A binder at this site on a bacterial arsenite S-adenosylmethyltransferase has to satisfy mixed chemistry. A helical surface sets hydrophobic side chains beside charged ones, where burying carbon risks stranding a charge, and the neighboring glycine-rich loops offer polar backbone groups that need partners once water is displaced. The binder is a nanobody of 125 residues. All structures and binding effects described here are model predictions, and none is an experimental finding.

Target sequence: MGDWSIRLTGTQPIPREWIGDVANQNVLCLAGGGGHQGPILAAAGANVTVFDLSEQQLAIDTRVADENNLAIDTVIGDMRDLSCFADQTFDLIINPCSTNFCPDVLPVWREAFRVLKNGGRLVAGVINPINYLFDAPAMDRGEFVVKHKIPYSDLDLPAEERDVTLGPERPIDFGHTLADLLGGQLEAGFQLTDLMEDRWGGDDPLSEKIATFIATRAVRPAG

Starting nanobody: DVQLVESGGGSVQAGGSLRLSCAASGKDFDPIQMGWFRQAPGKEREGVAAGLFDPVLTYYADSVKGRFTVSLDNAENTVYLQMNSLKPEDTALYYCAALQSYAGDPLDPDEYDYWGQGTQVTVSS

In silico complex, binder last:
Amino acid sequence: MGDWSIRLTGTQPIPREWIGDVANQNVLCLAGGGGHQGPILAAAGANVTVFDLSEQQLAIDTRVADENNLAIDTVIGDMRDLSCFADQTFDLIINPCSTNFCPDVLPVWREAFRVLKNGGRLVAGVINPINYLFDAPAMDRGEFVVKHKIPYSDLDLPAEERDVTLGPERPIDFGHTLADLLGGQLEAGFQLTDLMEDRWGGDDPLSEKIATFIATRAVRPAG
Amino acid sequence: DVQLVESGGGSVQAGGSLRLSCAASGKDFDPIQMGWFRQAPGKEREGVAAGLFDPVLTYYADSVKGRFTVSLDNAENTVYLQMNSLKPEDTALYYCAALQSYAGDPLDPDEYDYWGQGTQVTVSS
């Protein structure tokens, strides 16, 4: 269960103390497909379930686990609906940046709270909504031109711009308010215990000025 | 200033072996995922093998599984590719790539931010 780290945001690992010892704990990697956090936590000794909307991403988790002699479970589904899990099933939920692909995050936090045990913790990465305030082409040139308001949705773009900007393979992005991203966890019943700021990797003009990612640790209070 | 430097390419006969290495360097550059990609003449670049550093977890394309082994040296930010039982269809320009974040698909070249210049591998029949 030795040396491991989890990243849920751009560049920084989550502090080990946020997660603690995961050996023999039930861990949900929520919207965590892609062969990363799930296999890492399985190697650390956790009983891991990876939940994701994408069958392709989950197949990668299975392949990584098999090739490294790890056991994980995968479940296909929408993170707003965890009805396939009983109340108070998990000790820990790991949620990498994924709420930007979800049109409504409040159900995500309510479902996460429901499936966590008392004393269980949610560790989540989210994209700072500030990322969605600016004109994307101008940002590529290093210019900060305010174009949008928060909350933001790609679906609100003019049809011409949406077709050029999004392309056939690009997922729809939503920029949620901080009230929904952070306040929503509190409203679901969590106690927020920790917060970390992070940035995009590489040369990112906005990250030079402000945190572009936020990570939180939230606890379901003991009953 | 990030640099990825591949070495170990060359020519071998079918059934032979080669070992590629790729060292990543740069100020404050700490990649968590590195991979090997290849591009044969007239083909698109494709993923061959990849690995995470912490812990070391590896992933292979079906076409190379059982013949190629990727290994990682966390302390040196270095990835290796041991290529055994080489076939003429393995002939390609082999690239090293790296990320400071997780790829959504570890073998998708479009996911990687940093690239080496490539090293040629030629397998004759």

Numbering runs sequentially along each chain and follows no antibody scheme. In the starting design, CDR2 lies across target W4, P39, I40 and V64, the adjoining framework meets target R63 and E67, and CDR3 reaches target R7, H36, Q37 and I60. CDR1 also contacts target R7. Every substitution is made in the binder, on the running best.

## Round 1: L57N and Y59D

The L57N/Y59D variant looks like a much worse binder than the running best in the model. In CDR2, L57 originally rests against target P39, I40 and N68, and Y59 against target R63 and V64. The variant cannot be placed reliably, plausibly because two small polar side chains cover this partly hydrophobic surface poorly.

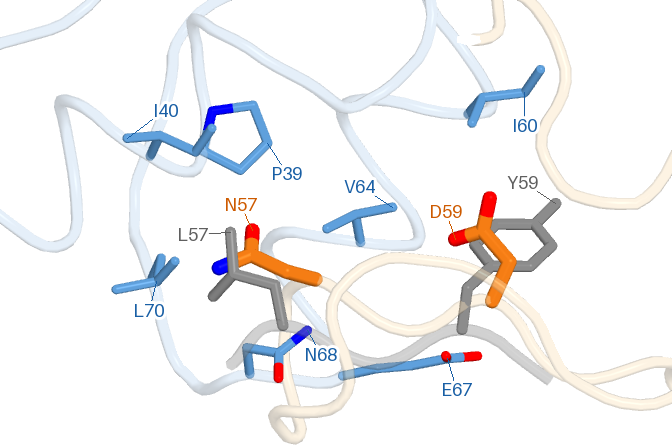
L57N and Y59D laid onto the earlier pose near target P39, I40 and V64, with old side chains gray, new ones orange and target residues blue. Each close-up shows one of several predicted models, with close polar atoms joined by dashes; the text counts only contacts that most of the models share.

## Round 2: P55S and L57I

According to the structural model, P55S with L57I sharply decreases binding. The P55 ring in CDR2 normally lies against target W4 and I40, beside L57, and the variant has no dependable pose. Serine gives up nonpolar surface and backbone rigidity, while isoleucine branches closer to the backbone than leucine. Either could be responsible.

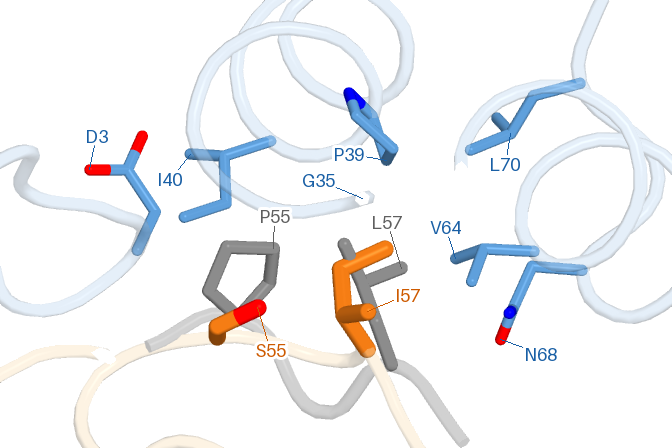
P55S and L57I near target P39, I40 and V64.

## Round 3: P55L and G104D

The pairing of P55L and G104D is predicted to be strongly unfavorable. Leucine keeps position 55 hydrophobic but lacks the proline ring. G104 in CDR3 only grazes target G34, H36, Q57 and I60, and aspartate may bring unwelcome bulk and charge there. No clear binding geometry emerges to separate the effects.

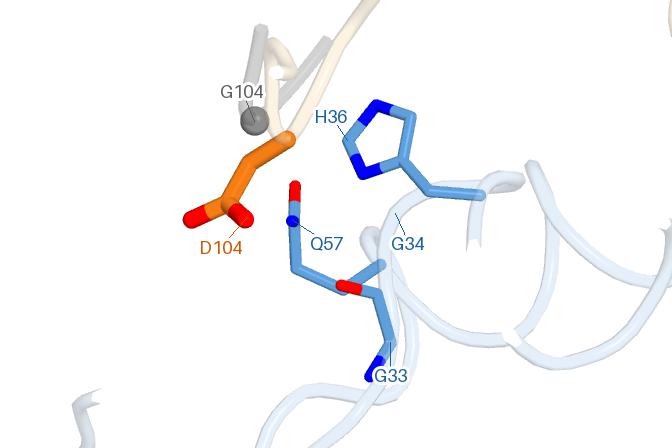
G104D laid onto the earlier pose near target G34, H36 and Q57.

## Round 4: D54V and T58E

With D54V and T58E, the nanobody is predicted to bind more loosely than the running best. In CDR2, D54 lightly contacts target W4, S5 and I40, and T58 makes a backbone hydrogen bond with target N68. The variant docks differently: V54 meets target D173 and E58 has no consistent partner, suggesting that the original fit is disrupted.

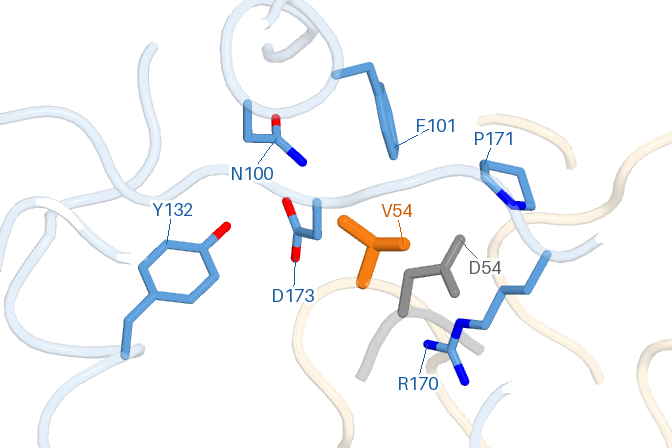
D54V near target P171 and D173, with the old binder laid onto the new pose.

## Round 5: I32L

Per the model, I32L probably enhances recognition of the target. Both isomers at this CDR1 position lie against target R7, and the gains appear in CDR3: Q100 contacts target T11, Y102 contacts target T9, and S101 forms a backbone-to-backbone hydrogen bond with target G10. Moving the branch point may let the neighboring loop settle more closely. I32L is carried forward.

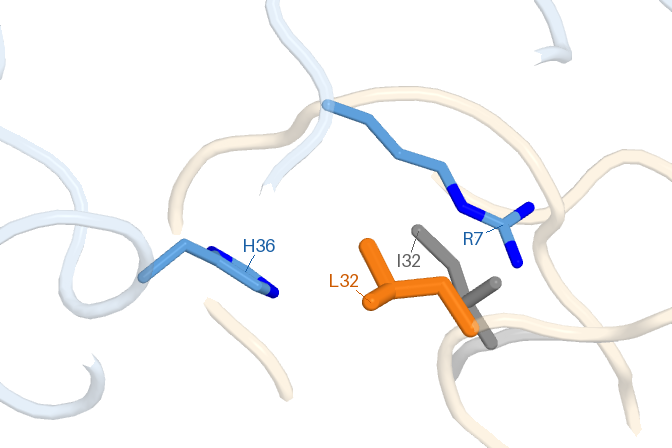
I32L beside target R7 and H36.

## Round 6: A103V

The A103V variant looks, by prediction, far weaker than the running best. A103 in CDR3 makes a backbone hydrogen bond with target H36, whereas valine merely brushes target G34 and G35. Binder S101 and Y114 lose their hydrogen bonds to target G10 and G202, although Y59 gains contact with target E67. A branched side chain seems to prevent a close backbone approach.

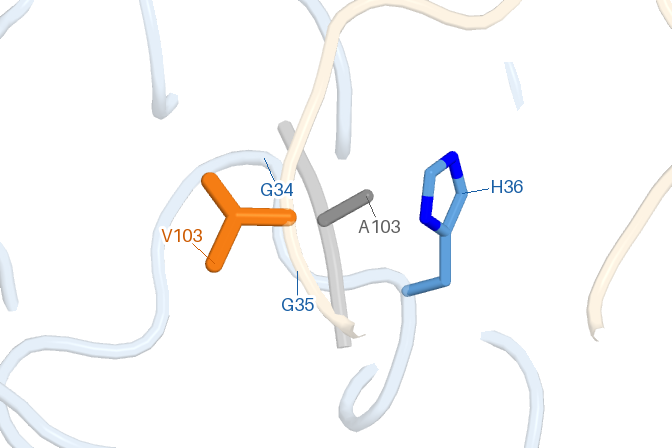
A103V beside target G34, G35 and H36.

## Round 7: Y102V

According to the model, Y102V decreases binding. The CDR3 tyrosine spans target R7, L8, T9, P96, C97 and F213, of which valine retains only R7 and L8. The bond from binder S101 to target G10 also disappears. Valine appears to surrender the ring's reach with little compensation.

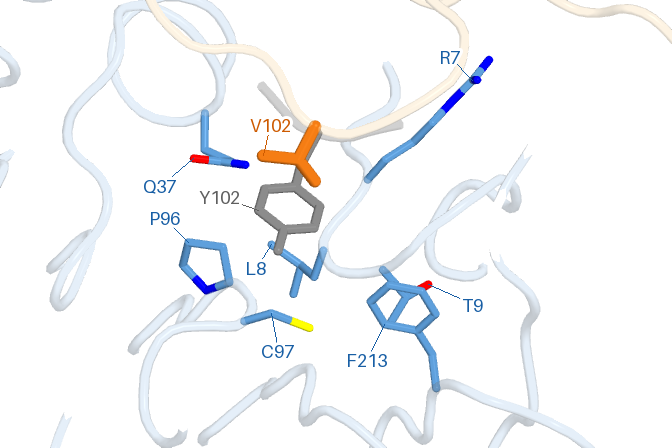
Y102V near target R7, L8, T9, P96, C97 and F213.

## Round 8: D54F

The computed effect of D54F is strongly unfavorable. D54 lies against target W4 in the running best, and although phenylalanine could in principle stack with tryptophan, the model finds no reliable complex. The lost polar group may matter, but the contacts do not establish a cause.

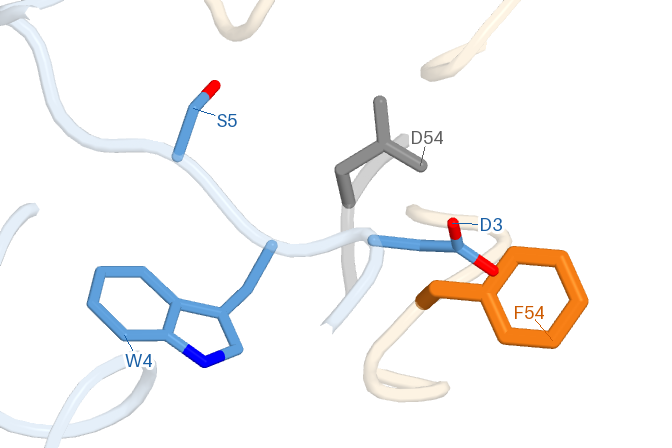
D54F near target D3, W4 and S5.

## Round 9: P31L and Y59L

P31L with Y59L gives a predicted tighter binder than the running best. In CDR1, P31 skims target R7, while L31 has no lasting contact. L59 keeps the tyrosine's contacts with target R63 and V64 and adds E67, plausibly fitting against the carbon portions of these side chains.

Binder Y60 gains a backbone hydrogen bond with target E67, and D54 contacts target D3, though the salt bridge from binder D62 to target R63 is lost. Neither substitution can be credited alone, and both are carried forward.

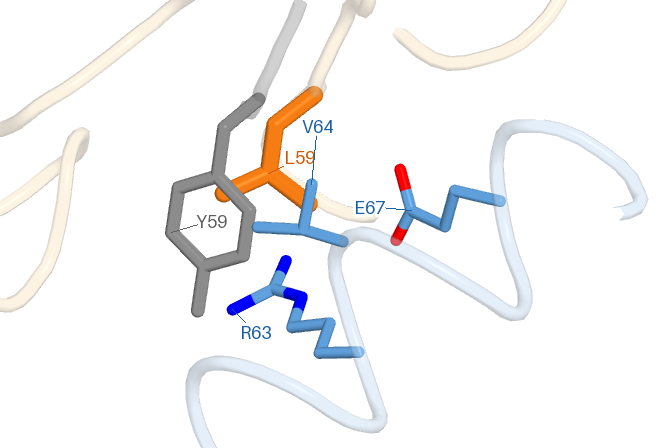
Y59L beside target R63, V64 and E67.

## Round 10: D54Y and L57I

Per the model, D54Y with L57I probably impairs recognition. Y54 keeps the contact with target D3 and adds W4, so an aromatic ring can be accommodated here. I57 retains target P39, I40 and N68 but loses V64. The shorter reach of isoleucine, or the missing aspartate, may outweigh the added contact.

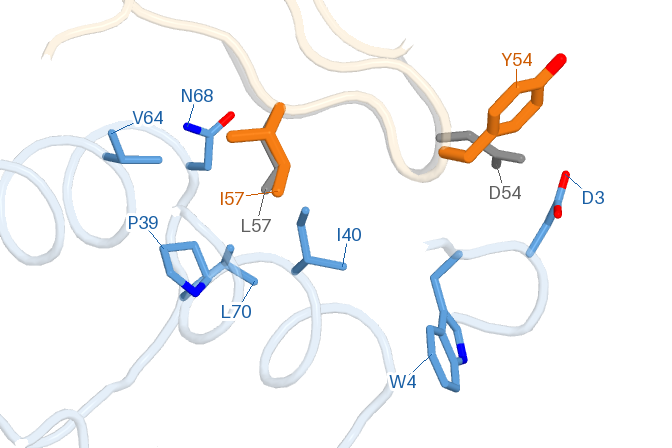
D54Y and L57I near target D3, W4, I40 and V64.

## Round 11: L57K and T58S

The L57K/T58S variant looks like a far worse binder in the model, and its pose changes. Position 57 leaves the patch around target I40, with lysine instead meeting target W200, hydrogen bonding to N131 and forming a salt bridge with D204. S58 loses the bond to target N68 and only skims D140. A charge probably suits the original hydrophobic patch poorly.

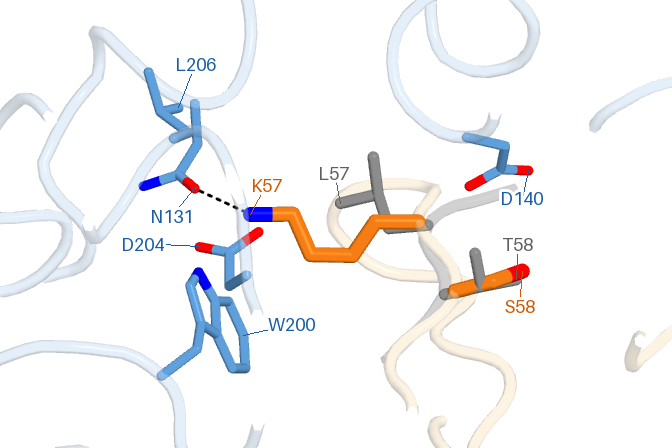
L57K and T58S near target N131, D140, W200 and D204, with the old binder laid onto the new pose.

## Round 12: Q33V and Y102P

According to the structural model, Q33V with Y102P increases binding. In CDR1, valine gives up the hydrogen bond from Q33 to target H36, leaving a light contact. Y102, which by now rests on target G35 and P96, becomes a proline that lies against target R7 and makes backbone hydrogen bonds with target H36 and Q37. Binder D54 gains a hydrogen bond to target S5.

Unlike valine at 102, proline locks the backbone and may hold CDR3 in a shape suited to these bonds, though its contribution is not isolated. Both substitutions are carried forward.

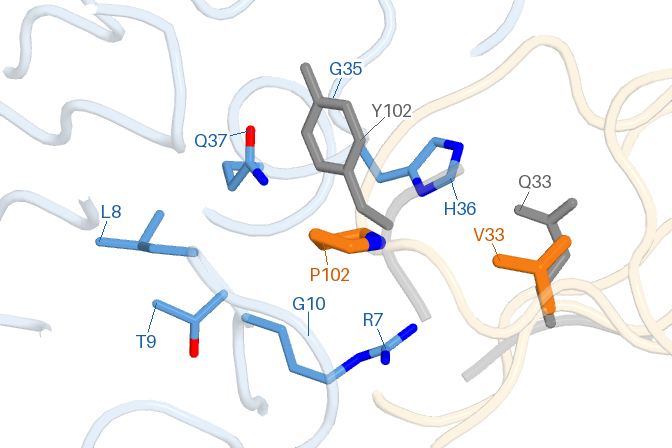
Q33V and Y102P near target R7, H36 and Q37.

## Round 13: A103P

A103P is predicted to be highly unfavorable. Alanine lightly contacts target G34, G35 and H36, and proline only G34. Binder P102 loses its bonds to target H36 and Q37, and G104 its bond to target G34. Proline removes an amide hydrogen and restricts the backbone, which probably distorts this turn.

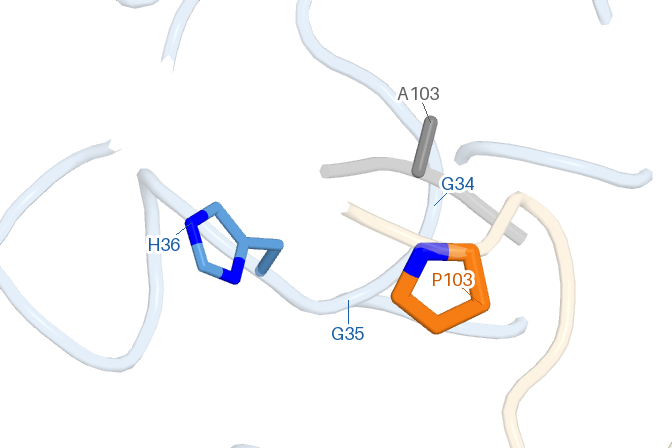
A103P beside target G34, G35 and H36.

## Round 14: G104L

With G104L, the binder is expected to be much looser than the running best. G104 makes backbone hydrogen bonds with target G34 and H36, which leucine trades for contact with target Q57. Binder P102 loses its bonds too, and new ones from A103 to target H36 and D30 to target R7 do not compensate. The turn seems to need glycine's small size or flexibility.

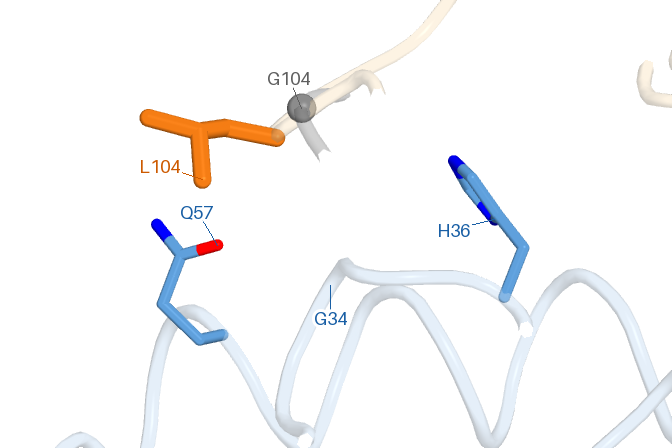
G104L near target G34, H36 and Q57.

## Round 15: P55I and D105Q

Per the model, P55I with D105Q probably impairs recognition severely. P55 sits against target W4 and I40, and D105 in CDR3 against target I60, but the variant has no well-defined placement. Again a hydrophobic residue seems unable to stand in for the proline, although the longer, uncharged glutamine may share the cost.

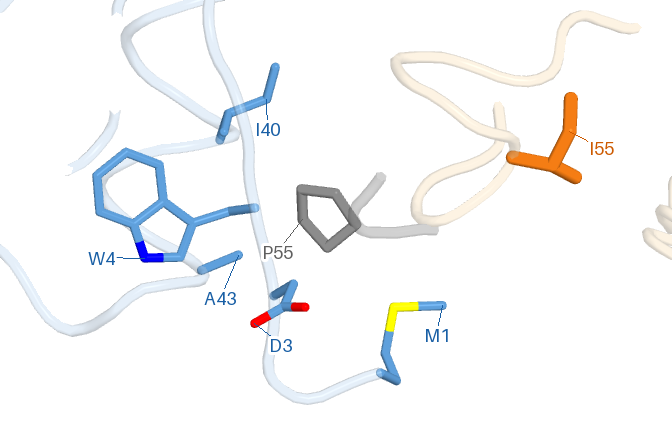
P55I laid onto the earlier pose near target W4, I40 and A43.

## Round 16: L59Y and Q100E

The L59Y/Q100E variant looks much worse than the running best in its predicted binding, and it docks unreliably. L59 contacts target R63, V64 and E67, while Q100 in CDR3 makes a backbone hydrogen bond with target R7 and meets target G201. Earlier designs tolerate Y59, so the new charge at 100 is a plausible but unproven cause.

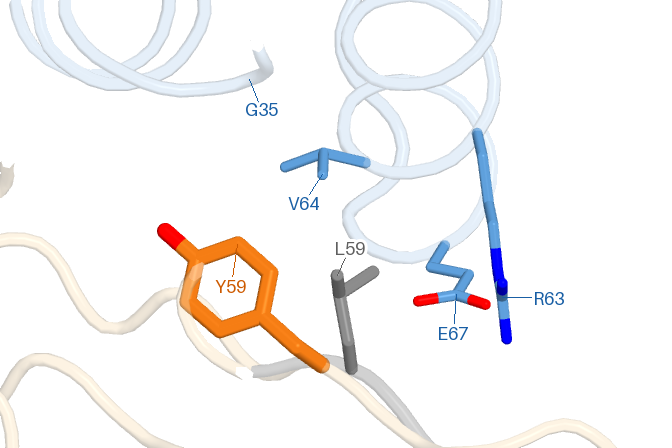
L59Y near target R63, V64 and E67.

## Round 17: L59M and S101G

According to the model, L59M with S101G greatly decreases binding. Methionine keeps target R63 but loses V64 and E67. In CDR3, S101 only brushes target R7 and H36, whereas G101 bonds to the backbone of target G10. Binder D30 gains a salt bridge with target R7, but P102 and D54 lose hydrogen bonds. Poorer coverage of the helix and a more flexible CDR3 may both contribute.

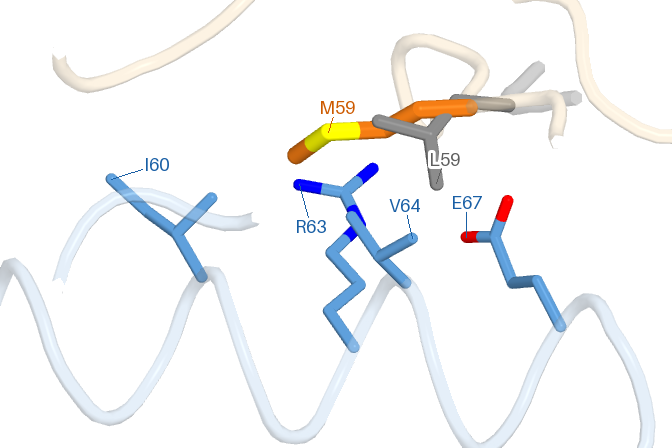
L59M near target R63, V64 and E67.

## What the predictions favor

The best design overall comes from round 12 and carries P31L, I32L, Q33V, Y59L and Y102P. It is predicted to bind far better than the start, with a confidently modelled interface.

Final nanobody: DVQLVESGGGSVQAGGSLRLSCAASGKDFDLLVMGWFRQAPGKEREGVAAGLFDPVLTLYADSVKGRFTVSLDNAENTVYLQMNSLKPEDTALYYCAALQSPAGDPLDPDEYDYWGQGTQVTVSS

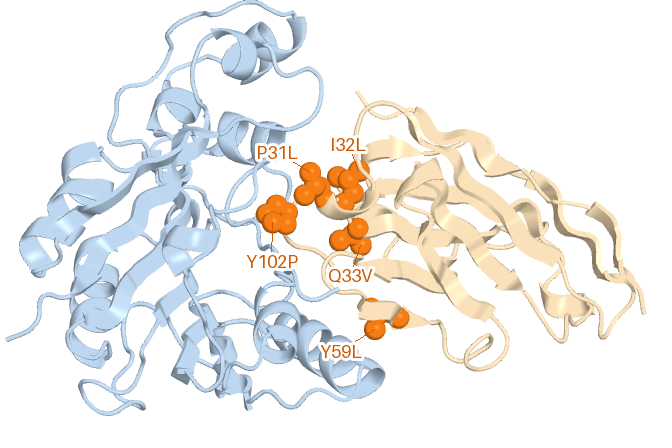
The final complex, with the target pale blue, the binder pale orange and side chains that differ from the start as orange spheres.

The predictions favor a hydrophobic CDR2 face, with binder L52, P55, L57 and L59 covering target W4, P39, I40 and V64. Polar contacts frame it: binder D54 bonds to target S5, T58 to target N68, and Y60 to target R63 and E67, while K65 forms a salt bridge with target E67. Leucine is preferred to isoleucine at CDR1 position 32.

In CDR3, the model favors a compact P102, A103, G104 turn whose backbone bonds to target G34, H36 and Q37, flanked by Q100 at target R7 and D105 at target I60. The clearest changes to avoid are valine or proline at 103, leucine at 104 and phenylalanine at 54. Replacing P55 or L57 is also consistently disfavored, although those substitutions are only tested in pairs.